How does an antibody grip a surface that offers mostly small polar side chains and exposed backbone? That is the problem posed by this site on a DUF1573 domain-containing protein from Bacteroidota, where strand edges run beside a Cys-Gly-Cys loop. The binder is an antibody Fv, with residues marked VH or VL and numbered sequentially along each chain; residues with neither mark belong to the target. All structures and binding effects here come from computation, not experiment.

The target sequence is: MKFKSEIHDFGNIRQNVPAEVEFTFKNTGKEPIILQRVQASCGCTTPSYSKDPILPGKTGSVKASYNAAAAGNFNKSITVFSNIGTKVLTIKGNVEKAPESSVPQNSSMIKTN

The starting design is: VH: QVQLVQSGAEVKKPGSSVKVSCKASGGTFDYLIISWVRQAPGQGLEWMGWIEFPEGETNYAQKFQGRVIITADESSNTAYMELNSLKSEDTAVYYCAKQVFLSSGGGTVSFTPVLDIWGQGTMVTVSS VL: DIVLTQTPLSLPVSLGDQASISCRSSQSLVNFFGDNNLHWYLQKPGQSPKLLIYKASNRLSGVPDRFSGSGSGTDFTLKISRVEAEDLGVYFCSQAGGGMIYTFGAGTKLELK

The two are predicted to dock like this:
Amino acid sequence: MKFKSEIHDFGNIRQNVPAEVEFTFKNTGKEPIILQRVQASCGCTTPSYSKDPILPGKTGSVKASYNAAAAGNFNKSITVFSNIGTKVLTIKGNVEKAPESSVPQNSSMIKTN
Amino acid sequence: QVQLVQSGAEVKKPGSSVKVSCKASGGTFDYLIISWVRQAPGQGLEWMGWIEFPEGETNYAQKFQGRVIITADESSNTAYMELNSLKSEDTAVYYCAKQVFLSSGGGTVSFTPVLDIWGQGTMVTVSS
Amino acid sequence: DIVLTQTPLSLPVSLGDQASISCRSSQSLVNFFGDNNLHWYLQKPGQSPKLLIYKASNRLSGVPDRFSGSGSGTDFTLKISRVEAEDLGVYFCSQAGGGMIYTFGAGTKLELK
Repeated sequence: MKFKSEIHDFGNIRQNVPAEVEFTFKNTGKEPIILQRVQASCGCTTPSYSKDPILPGKTGSVKASYNAAAAGNFNKSITVFSNIGTKVLTIKGNVEKAPESSVPQNSSMIKTN
Repeated sequence: QVQLVQSGAEVKKPGSSVKVSCKASGGTFDYLIISWVRQAPGQGLEWMGWIEFPEGETNYAQKFQGRVIITADESSNTAYMELNSLKSEDTAVYYCAKQVFLSSGGGTVSFTPVLDIWGQGTMVTVSS
Repeated sequence: DIVLTQTPLSLPVSLGDQASISCRSSQSLVNFFGDNNLHWYLQKPGQSPKLLIYKASNRLSGVPDRFSGSGSGTDFTLKISRVEAEDLGVYFCSQAGGGMIYTFGAGTKLELK
């Protein structure tokens, strides 16, 4: 199975806003490809994948949604298990912390800086 | 089979703190996500926050930001929720719940996070 | 900030009745994968909540088929075709958004007349 890209860099993204990507691949072989399992390296990433067999010459997909809860740089893997072997996809980027004053709240920590 | 067992009931005075434990057992975990949800008497469910371990990442409901601290001991698969500066309105049953990912679909399978496995609850009473 | 509004808040029934509970979201719950990401929990008196239905219409294993979920976008319904005594309790709708932030409806108490 041949992916157009196995790495996706989201760049800078907002905290708590899902970051979403689709990894597409083509079946360049002679037999159907069956995706058996797709597993993220953490609970921060929720996958979706093509369950129907991907016939020769046809395209399948693996989608991912990153929850963006933790601020800072991230690098997470998504492992795709199939009848023809295993592929590892990567998502990365940087989560920018949500503005502290986005909700009108009075906090001693905000006042002291 | 996975189970969540919480620490026992507590009676606290206003202004104090409480720390409730939640031990996950009966399974093998590559990672574990524990949410804390409380329920005041006769009221609905209120999500407080979660922790993922071993990484230790957390997220908190805005209402509890600054008062709640969620921690974990990876070696014992135990999460802890500490609520500070207790008030009488913090009287509630405190649940821990394990997040799981459930799948569905025909030609495309997708996953969703849900709170499938719940602890028995811990009653925390705040009274003068 | 997603708000889930349940109606009714109290639903008195006789055993054997049909019951219908509504959940309305302030925003669409269709996610990147095209799922309606709304879930239903039952809390019986003195017990922890238990998941019944996920993604609007999928019954969890062991949930009787008299429970059915439907709806899309912002409007969702849980139906019980023939209420049994074990079905009494408080029903909550729920969703999890970006940052894995969970929200719950206020609950609907299913109780005997």

In the first trial, VH Asp30 to Glu lengthens a CDR-H1 side chain that only grazes Gln39. True or false: this strengthens binding. False; predicted binding is far weaker, and the starting design stays. The variant has no reliable docked position, and so faint an original contact does not explain why.

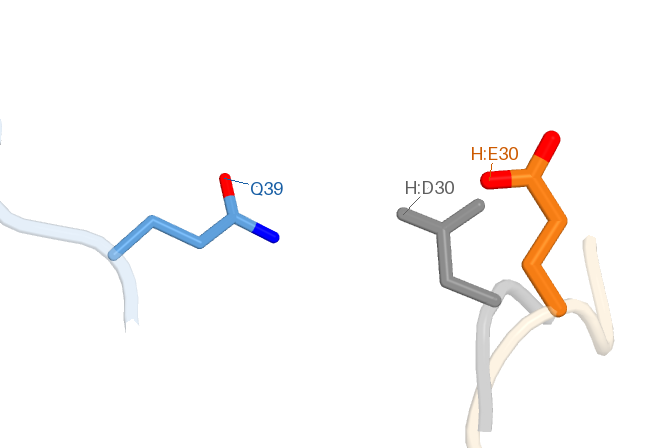
VH Asp30 to Glu, overlaid on the earlier pose near Gln39, with the old side chain gray, the new one orange and target residues blue. In every panel, a dashed line is a polar contact in that particular model; a bond that most other predictions lack is treated as absent in the text.

VL Gly98, in CDR-L3, lightly touches Asn16, Pro18 and Asn67. Does VL Gly98 to Asn weaken the interaction? Yes, the predicted interaction is much weaker, with no dependable binding arrangement. The loop may lack room for a side chain, or need a backbone shape that glycine adopts most easily.

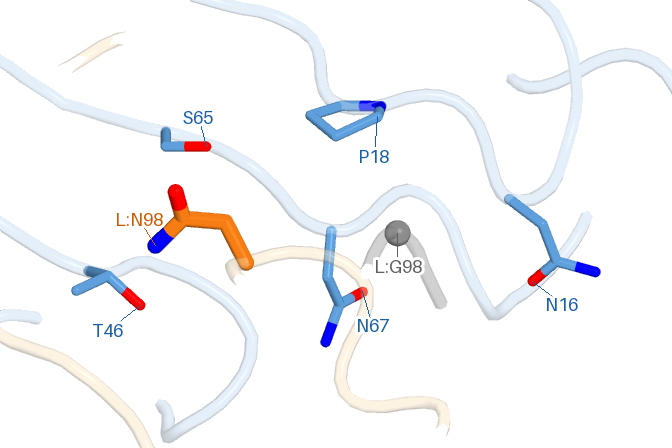
VL Gly98 to Asn, overlaid on the earlier pose, with Asn16, Pro18 and Asn67.

Does the smaller substitution VL Gly98 to Ala, beside those same three target residues, improve binding? No, it makes predicted binding much worse, and the docking is again uncertain. Since even a methyl group is costly, this position probably depends on glycine's compactness or flexibility.

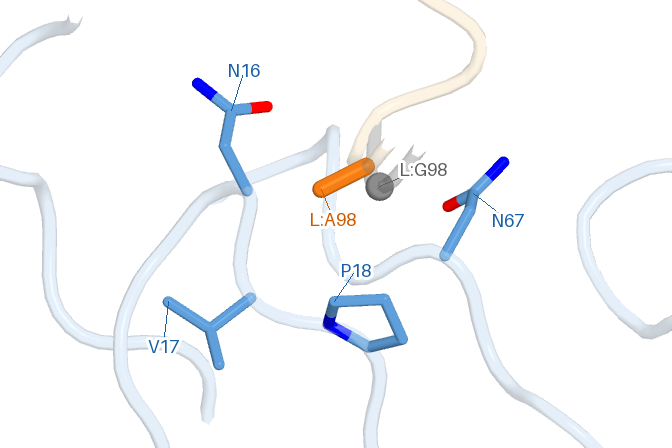
VL Gly98 to Ala, with Asn16, Pro18 and Asn67.

VH Thr108, in CDR-H3, brushes Ser48, Tyr49 and Lys51. Does the VH Thr108 to Phe variant weaken or strengthen the association? It weakens it greatly in the model, leaving no trustworthy placement. A large ring might disturb the neighboring VH Gly107 and VH Val109, which hydrogen-bond to the target's backbone.

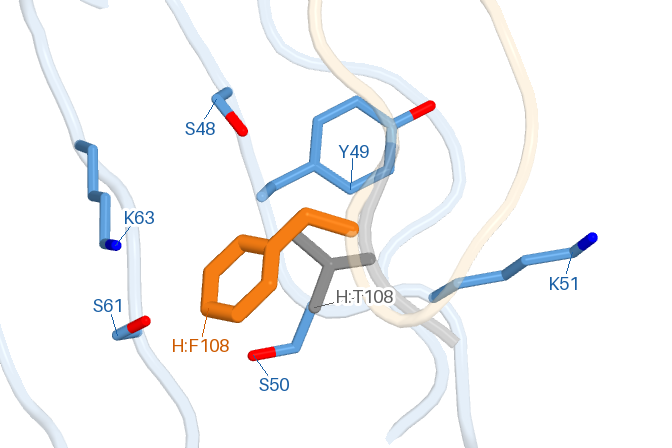
VH Thr108 to Phe, with Ser48, Tyr49, Ser50 and Lys51.

VL Gly99 makes a backbone-to-backbone hydrogen bond with Asn67. True or false: VL Gly99 to Tyr strengthens binding. False; computed binding falls sharply, and the complex cannot be placed with confidence. Such a bond needs the two chains close together, which a side chain here may prevent.

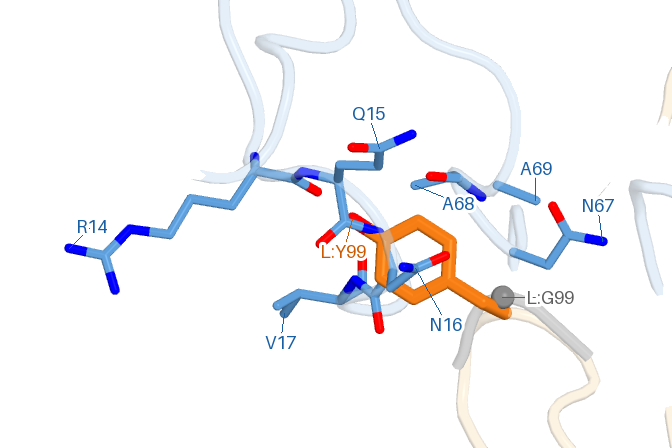
VL Gly99 to Tyr, overlaid on the earlier pose, with Asn16, Asn67 and Ala69.

The next trial combines VH Glu52 to Val, VH Phe101 to Tyr and VH Ser110 to Gln. The glutamate hydrogen-bonds to the Gly43 backbone, the phenylalanine rests against Gly43 and Thr46, and the serine skims Pro47 and Ser48. Does the combination weaken the interaction? Yes, the predicted loss is large, and no convincing complex emerges. Valine cannot make a side-chain hydrogen bond, but the blame cannot be assigned to any one substitution. The starting design remains the best design so far.

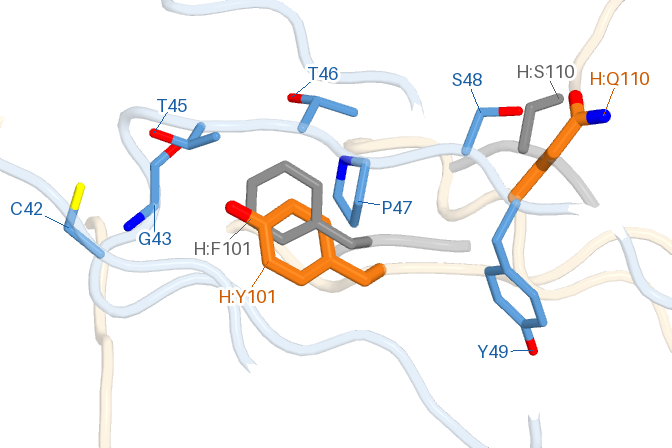
VH Phe101 to Tyr and VH Ser110 to Gln, overlaid on the earlier pose, with Gly43, Thr46, Pro47 and Ser48.

VH Ile33 lies against Gly43, VH Phe53 has no steady target contact, and VL Met100 lies against Asn67. Do VH Ile33 to Tyr, VH Phe53 to Ile and VL Met100 to Phe together improve binding? Yes, predicted binding improves, and all three are carried forward. VH Tyr33 keeps the Gly43 contact and adds a hydrogen bond to the Cys44 backbone. VL Phe100 covers Gly43, Cys44 and Asn67, while VH Ile53 stays out of contact. Elsewhere, VL Phe33 gains Ser65, VH Glu52 loses its bond to Gly43, and VH Phe101 loosens from Thr46. Flat rings plausibly suit a loop whose glycine leaves the backbone exposed, though the credit belongs to the set.

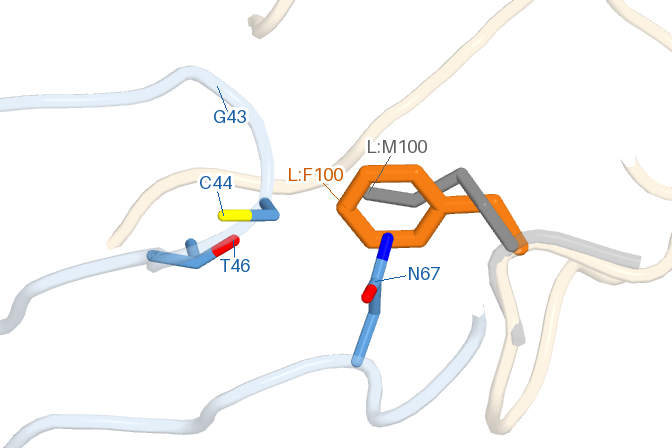
VL Met100 to Phe, with Gly43, Cys44, Thr46 and Asn67.

VH Pro54, in CDR-H2, makes no lasting contact with the target. Does the VH Pro54 to Lys variant weaken or strengthen the association? It strengthens the modelled association and becomes the best design so far. The lysine makes no lasting contact either, and VL Phe33 loses Ser65, so the contacts do not explain the gain. Removing proline's backbone constraint may let the loop settle differently.

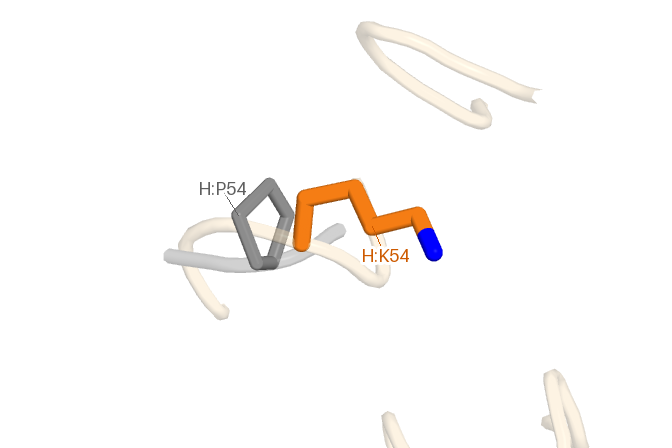
VH Pro54 to Lys, with no target residue close enough to draw.

VL Ile101 presses against Asn16. True or false: VL Ile101 to Thr strengthens binding. False; predicted binding is much weaker, so isoleucine stays. Threonine hardly reaches Asn16. Although its hydroxyl could pair with an amide, the position seems to need isoleucine's reach and nonpolar surface.

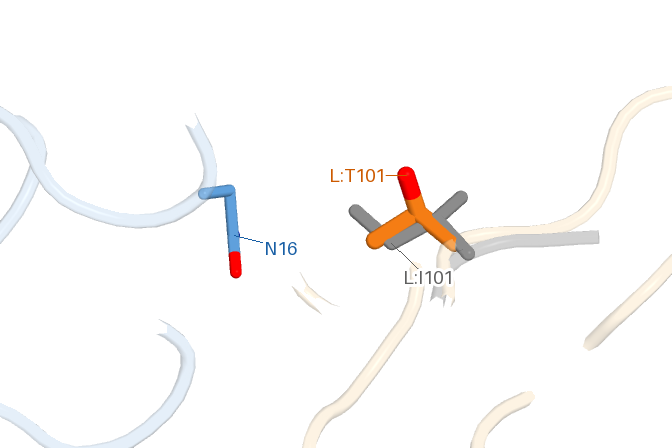
VL Ile101 to Thr, with Asn16.

VH Tyr33 covers Gly43 and hydrogen-bonds to the Cys44 backbone. Does VH Tyr33 to Asp weaken the interaction? Yes, the computed interaction is far weaker, and the substitution is dropped. Aspartate only grazes Gly43, and the binder shifts. VH Glu57 loses a hydrogen bond to the Ala70 backbone and VL Phe33 loses Ala64, although VH Phe101 regains Thr46. A short, charged side chain probably cannot replace the ring's coverage or reach as far as its hydroxyl.

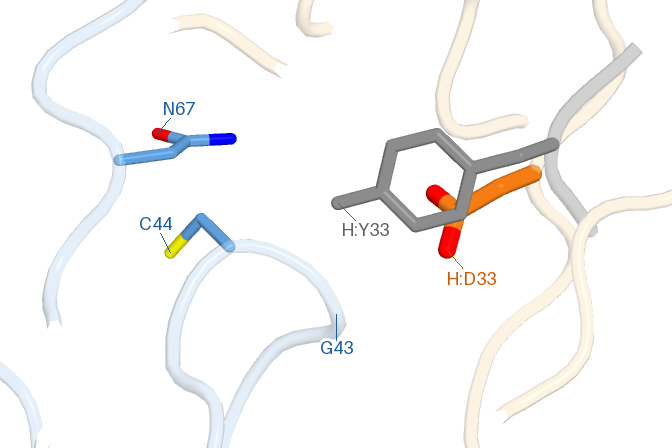
VH Tyr33 to Asp, with Gly43, Cys44 and Asn67.

VH Gly106, in CDR-H3, only just touches Lys51. Does VH Gly106 to Trp improve binding? No, it is predicted to be roughly neutral and is not kept. Tryptophan merely brushes Lys51 and Asp52. VH Gly107 and VH Phe111 gain backbone bonds to Asp52 and Pro47, and VH Phe101 packs against Thr46, without a net benefit. The ring likely has little target surface to cover here.

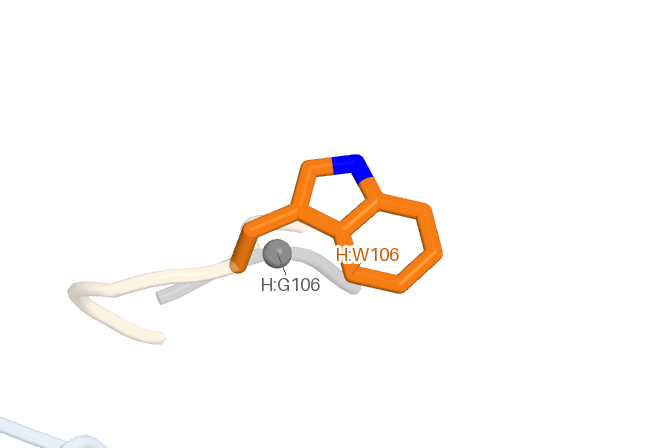
VH Gly106 to Trp, with no target residue close enough to draw.

VH Tyr31 sits against Cys42 and Gly43, VH Ser110 skims Pro47 and Ser48, and VL Ile101 meets Asn16. Does combining VH Tyr31 to Asp, VH Ser110 to Tyr and VL Ile101 to Phe weaken or strengthen the association? It weakens the predicted association greatly, and none is kept. With no reliable docking to inspect, lost cover on the cysteine loop and crowding by the new rings both remain possible causes.

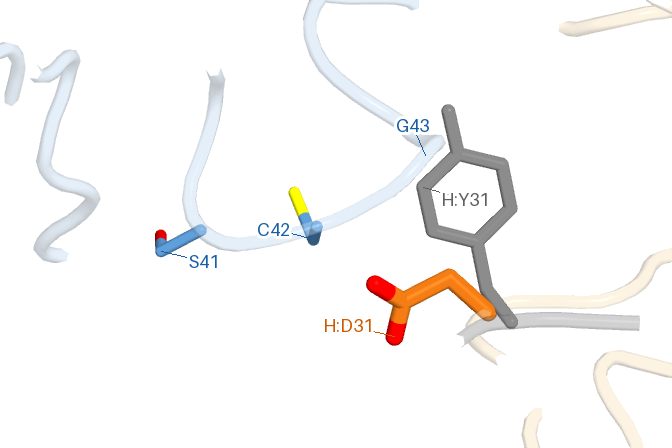
VH Tyr31 to Asp, overlaid on the earlier pose, with Ser41, Cys42 and Gly43.

In the best design so far, VH Phe101 only grazes Gly43 and Thr46, and VH Phe111 grazes Thr46, Pro47 and Tyr49. VL Phe100 covers Gly43, Cys44 and Asn67. True or false: VH Phe101 to Lys, VH Phe111 to Tyr and VL Phe100 to Tyr together strengthen binding. True, predicted binding improves, and all three are carried forward.

VH Lys101 hydrogen-bonds to the backbones of Gly43 and Thr45, and both bonds to and packs against Thr46. VL Tyr100 retains the ring's contacts and adds hydrogen bonds to the Gly43 backbone and Thr46. VH Tyr111 lies on Pro47 and pairs with its backbone, while VH Gly107 and VH Ser110 gain bonds to Asp52 and Ser48. The amine and hydroxyl probably satisfy polar groups that phenylalanine could only cover, although no substitution is tested alone.

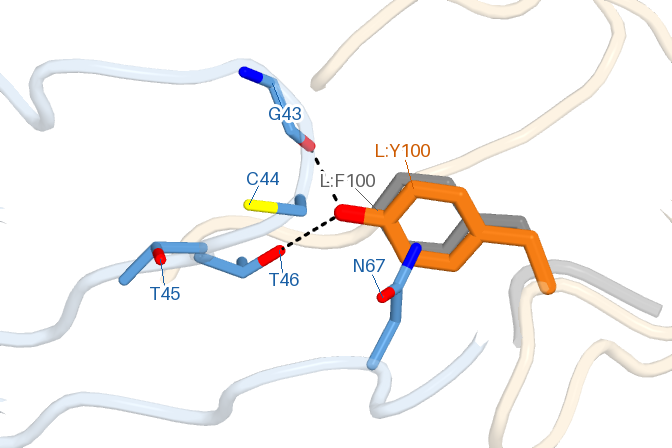
VL Phe100 to Tyr, with Gly43, Cys44, Thr45, Thr46 and Asn67.

VH Tyr31 covers Cys42 and Gly43, VH Thr108 brushes Ser48, Tyr49 and Lys51, and VL Phe32 spans Glu20, Val21, Glu22 and Lys63. Do VH Tyr31 to Asn, VH Thr108 to Val and VL Phe32 to His weaken the interaction? Yes, severely in the model, and the set is discarded. VH Asn31 has no steady contact, VH Val108 remains peripheral, and VL His32 hydrogen-bonds to Glu20 but packs against that residue alone. The binder shifts, and CDR-H3 gains a bond to Ser50 while losing those to Pro47, Ser48 and Asp52. The new polar contacts apparently cannot offset these losses and the reduced aromatic cover.

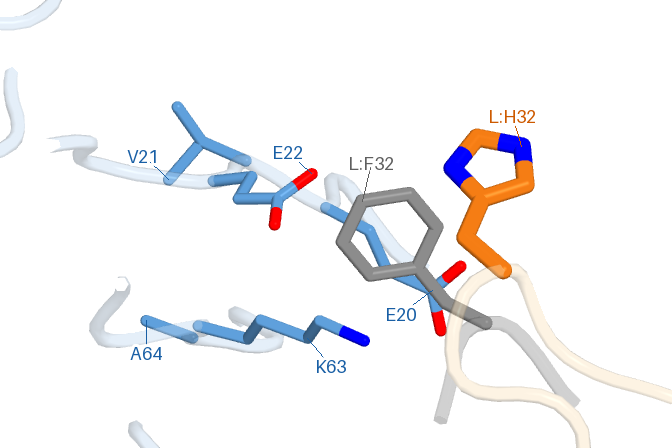
VL Phe32 to His, with Glu20, Val21, Glu22 and Lys63.

VH Tyr31 again starts against Cys42 and Gly43, and VL Gly99 pairs with the Asn67 backbone. VL Tyr100 covers Gly43, Cys44 and Asn67 and bonds to Gly43 and Thr46. Do VH Tyr31 to Arg, VL Gly99 to Ala and VL Tyr100 to Trp improve binding? No, predicted binding is much worse, and none is kept. VH Arg31 preserves the packing and adds bonds to the Ser41 and Cys42 backbones. However, VL Ala99 trades the Asn67 bond for contact with Asn16 and Pro18, and VL Trp100 keeps its packing but loses both hydrogen bonds. Bonds to Ser48, Asp52 and Ala70 also disappear. These losses may outweigh the gains, though the individual effects cannot be separated.

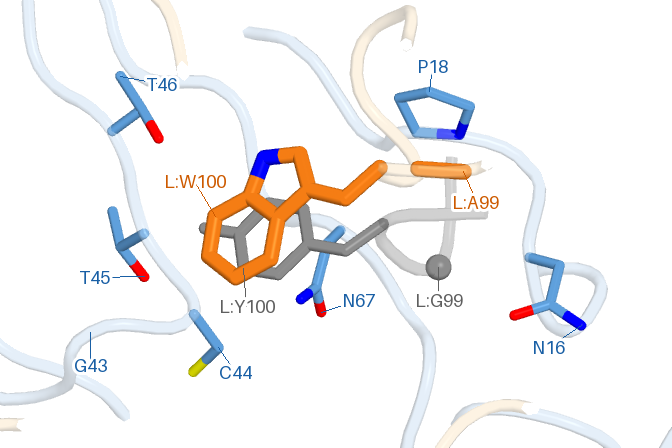
VL Tyr100 to Trp and VL Gly99 to Ala, with Asn16, Pro18, Gly43, Thr46 and Asn67.

VL Tyr100 holds Gly43, Cys44, Thr46 and Asn67, VL Ile101 meets Asn16, and VL Tyr102 has no steady target contact. Does combining VL Tyr100 to Trp, VL Ile101 to Leu and VL Tyr102 to Asp weaken or strengthen the association? It weakens the computed association greatly, leaving the docking unresolved. Three adjacent substitutions may reshape CDR-L3, but this trial singles out none of them.

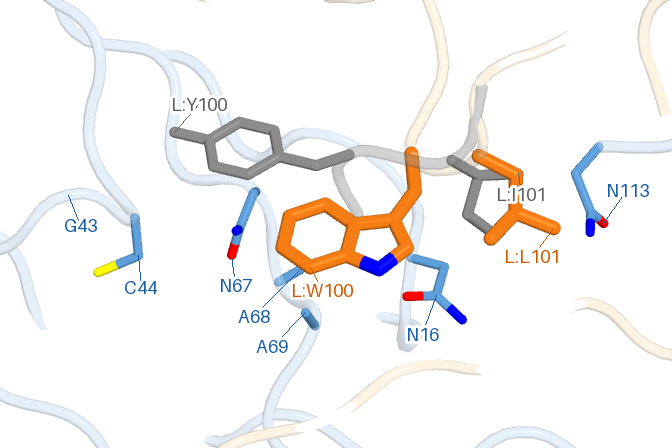
VL Tyr100 to Trp and VL Ile101 to Leu, overlaid on the earlier pose, with Asn16, Gly43, Cys44 and Asn67.

The best design overall carries VH Tyr33, Ile53, Lys54, Lys101 and Tyr111, together with VL Tyr100. It is predicted to bind far better than the starting design, with a confidently modelled interface.

Its sequence is: VH: QVQLVQSGAEVKKPGSSVKVSCKASGGTFDYLYISWVRQAPGQGLEWMGWIEIKEGETNYAQKFQGRVIITADESSNTAYMELNSLKSEDTAVYYCAKQVKLSSGGGTVSYTPVLDIWGQGTMVTVSS VL: DIVLTQTPLSLPVSLGDQASISCRSSQSLVNFFGDNNLHWYLQKPGQSPKLLIYKASNRLSGVPDRFSGSGSGTDFTLKISRVEAEDLGVYFCSQAGGGYIYTFGAGTKLELK

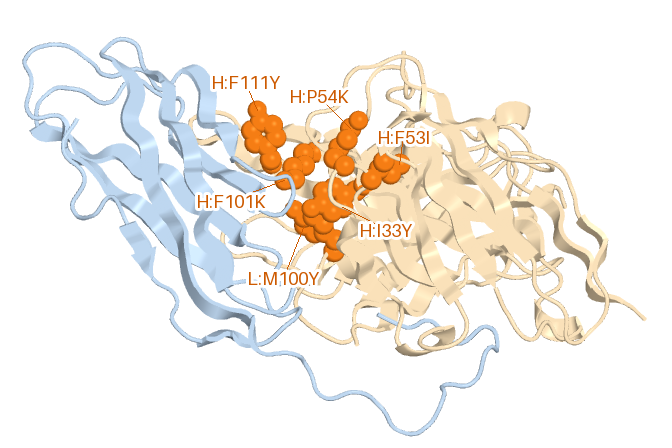
The whole final complex, with the target pale blue, the binder pale orange and side chains that differ from the start as orange spheres.

What does this target want from a binder? Around Cys42 to Thr46, the predictions favor aromatic cover combined with hydrogen-bond donors: tyrosines at VH 31, VH 33 and VL 100, and lysine at VH 101. Along Pro47 to Asp52, they favor backbone pairing through VH Gly107, Val109 and Tyr111, supported by the small polar VH Ser110. Phenylalanines at VL 32 and 33 cover the neighboring strands, VL Ile101 supplies nonpolar contact with Asn16, and VH Trp50, Glu57 and Asn59 meet Ala69, Ala70 and Asn16, respectively. Lysine is preferred to proline at VH 54, for reasons the contacts leave open.

The predictions also favor keeping glycine at VL 98 and 99, and avoiding glutamate at VH 30, aspartate at VH 33, phenylalanine at VH 108 and threonine at VL 101. New hydrogen bonds appear most useful when they leave the existing packing and backbone pairing intact.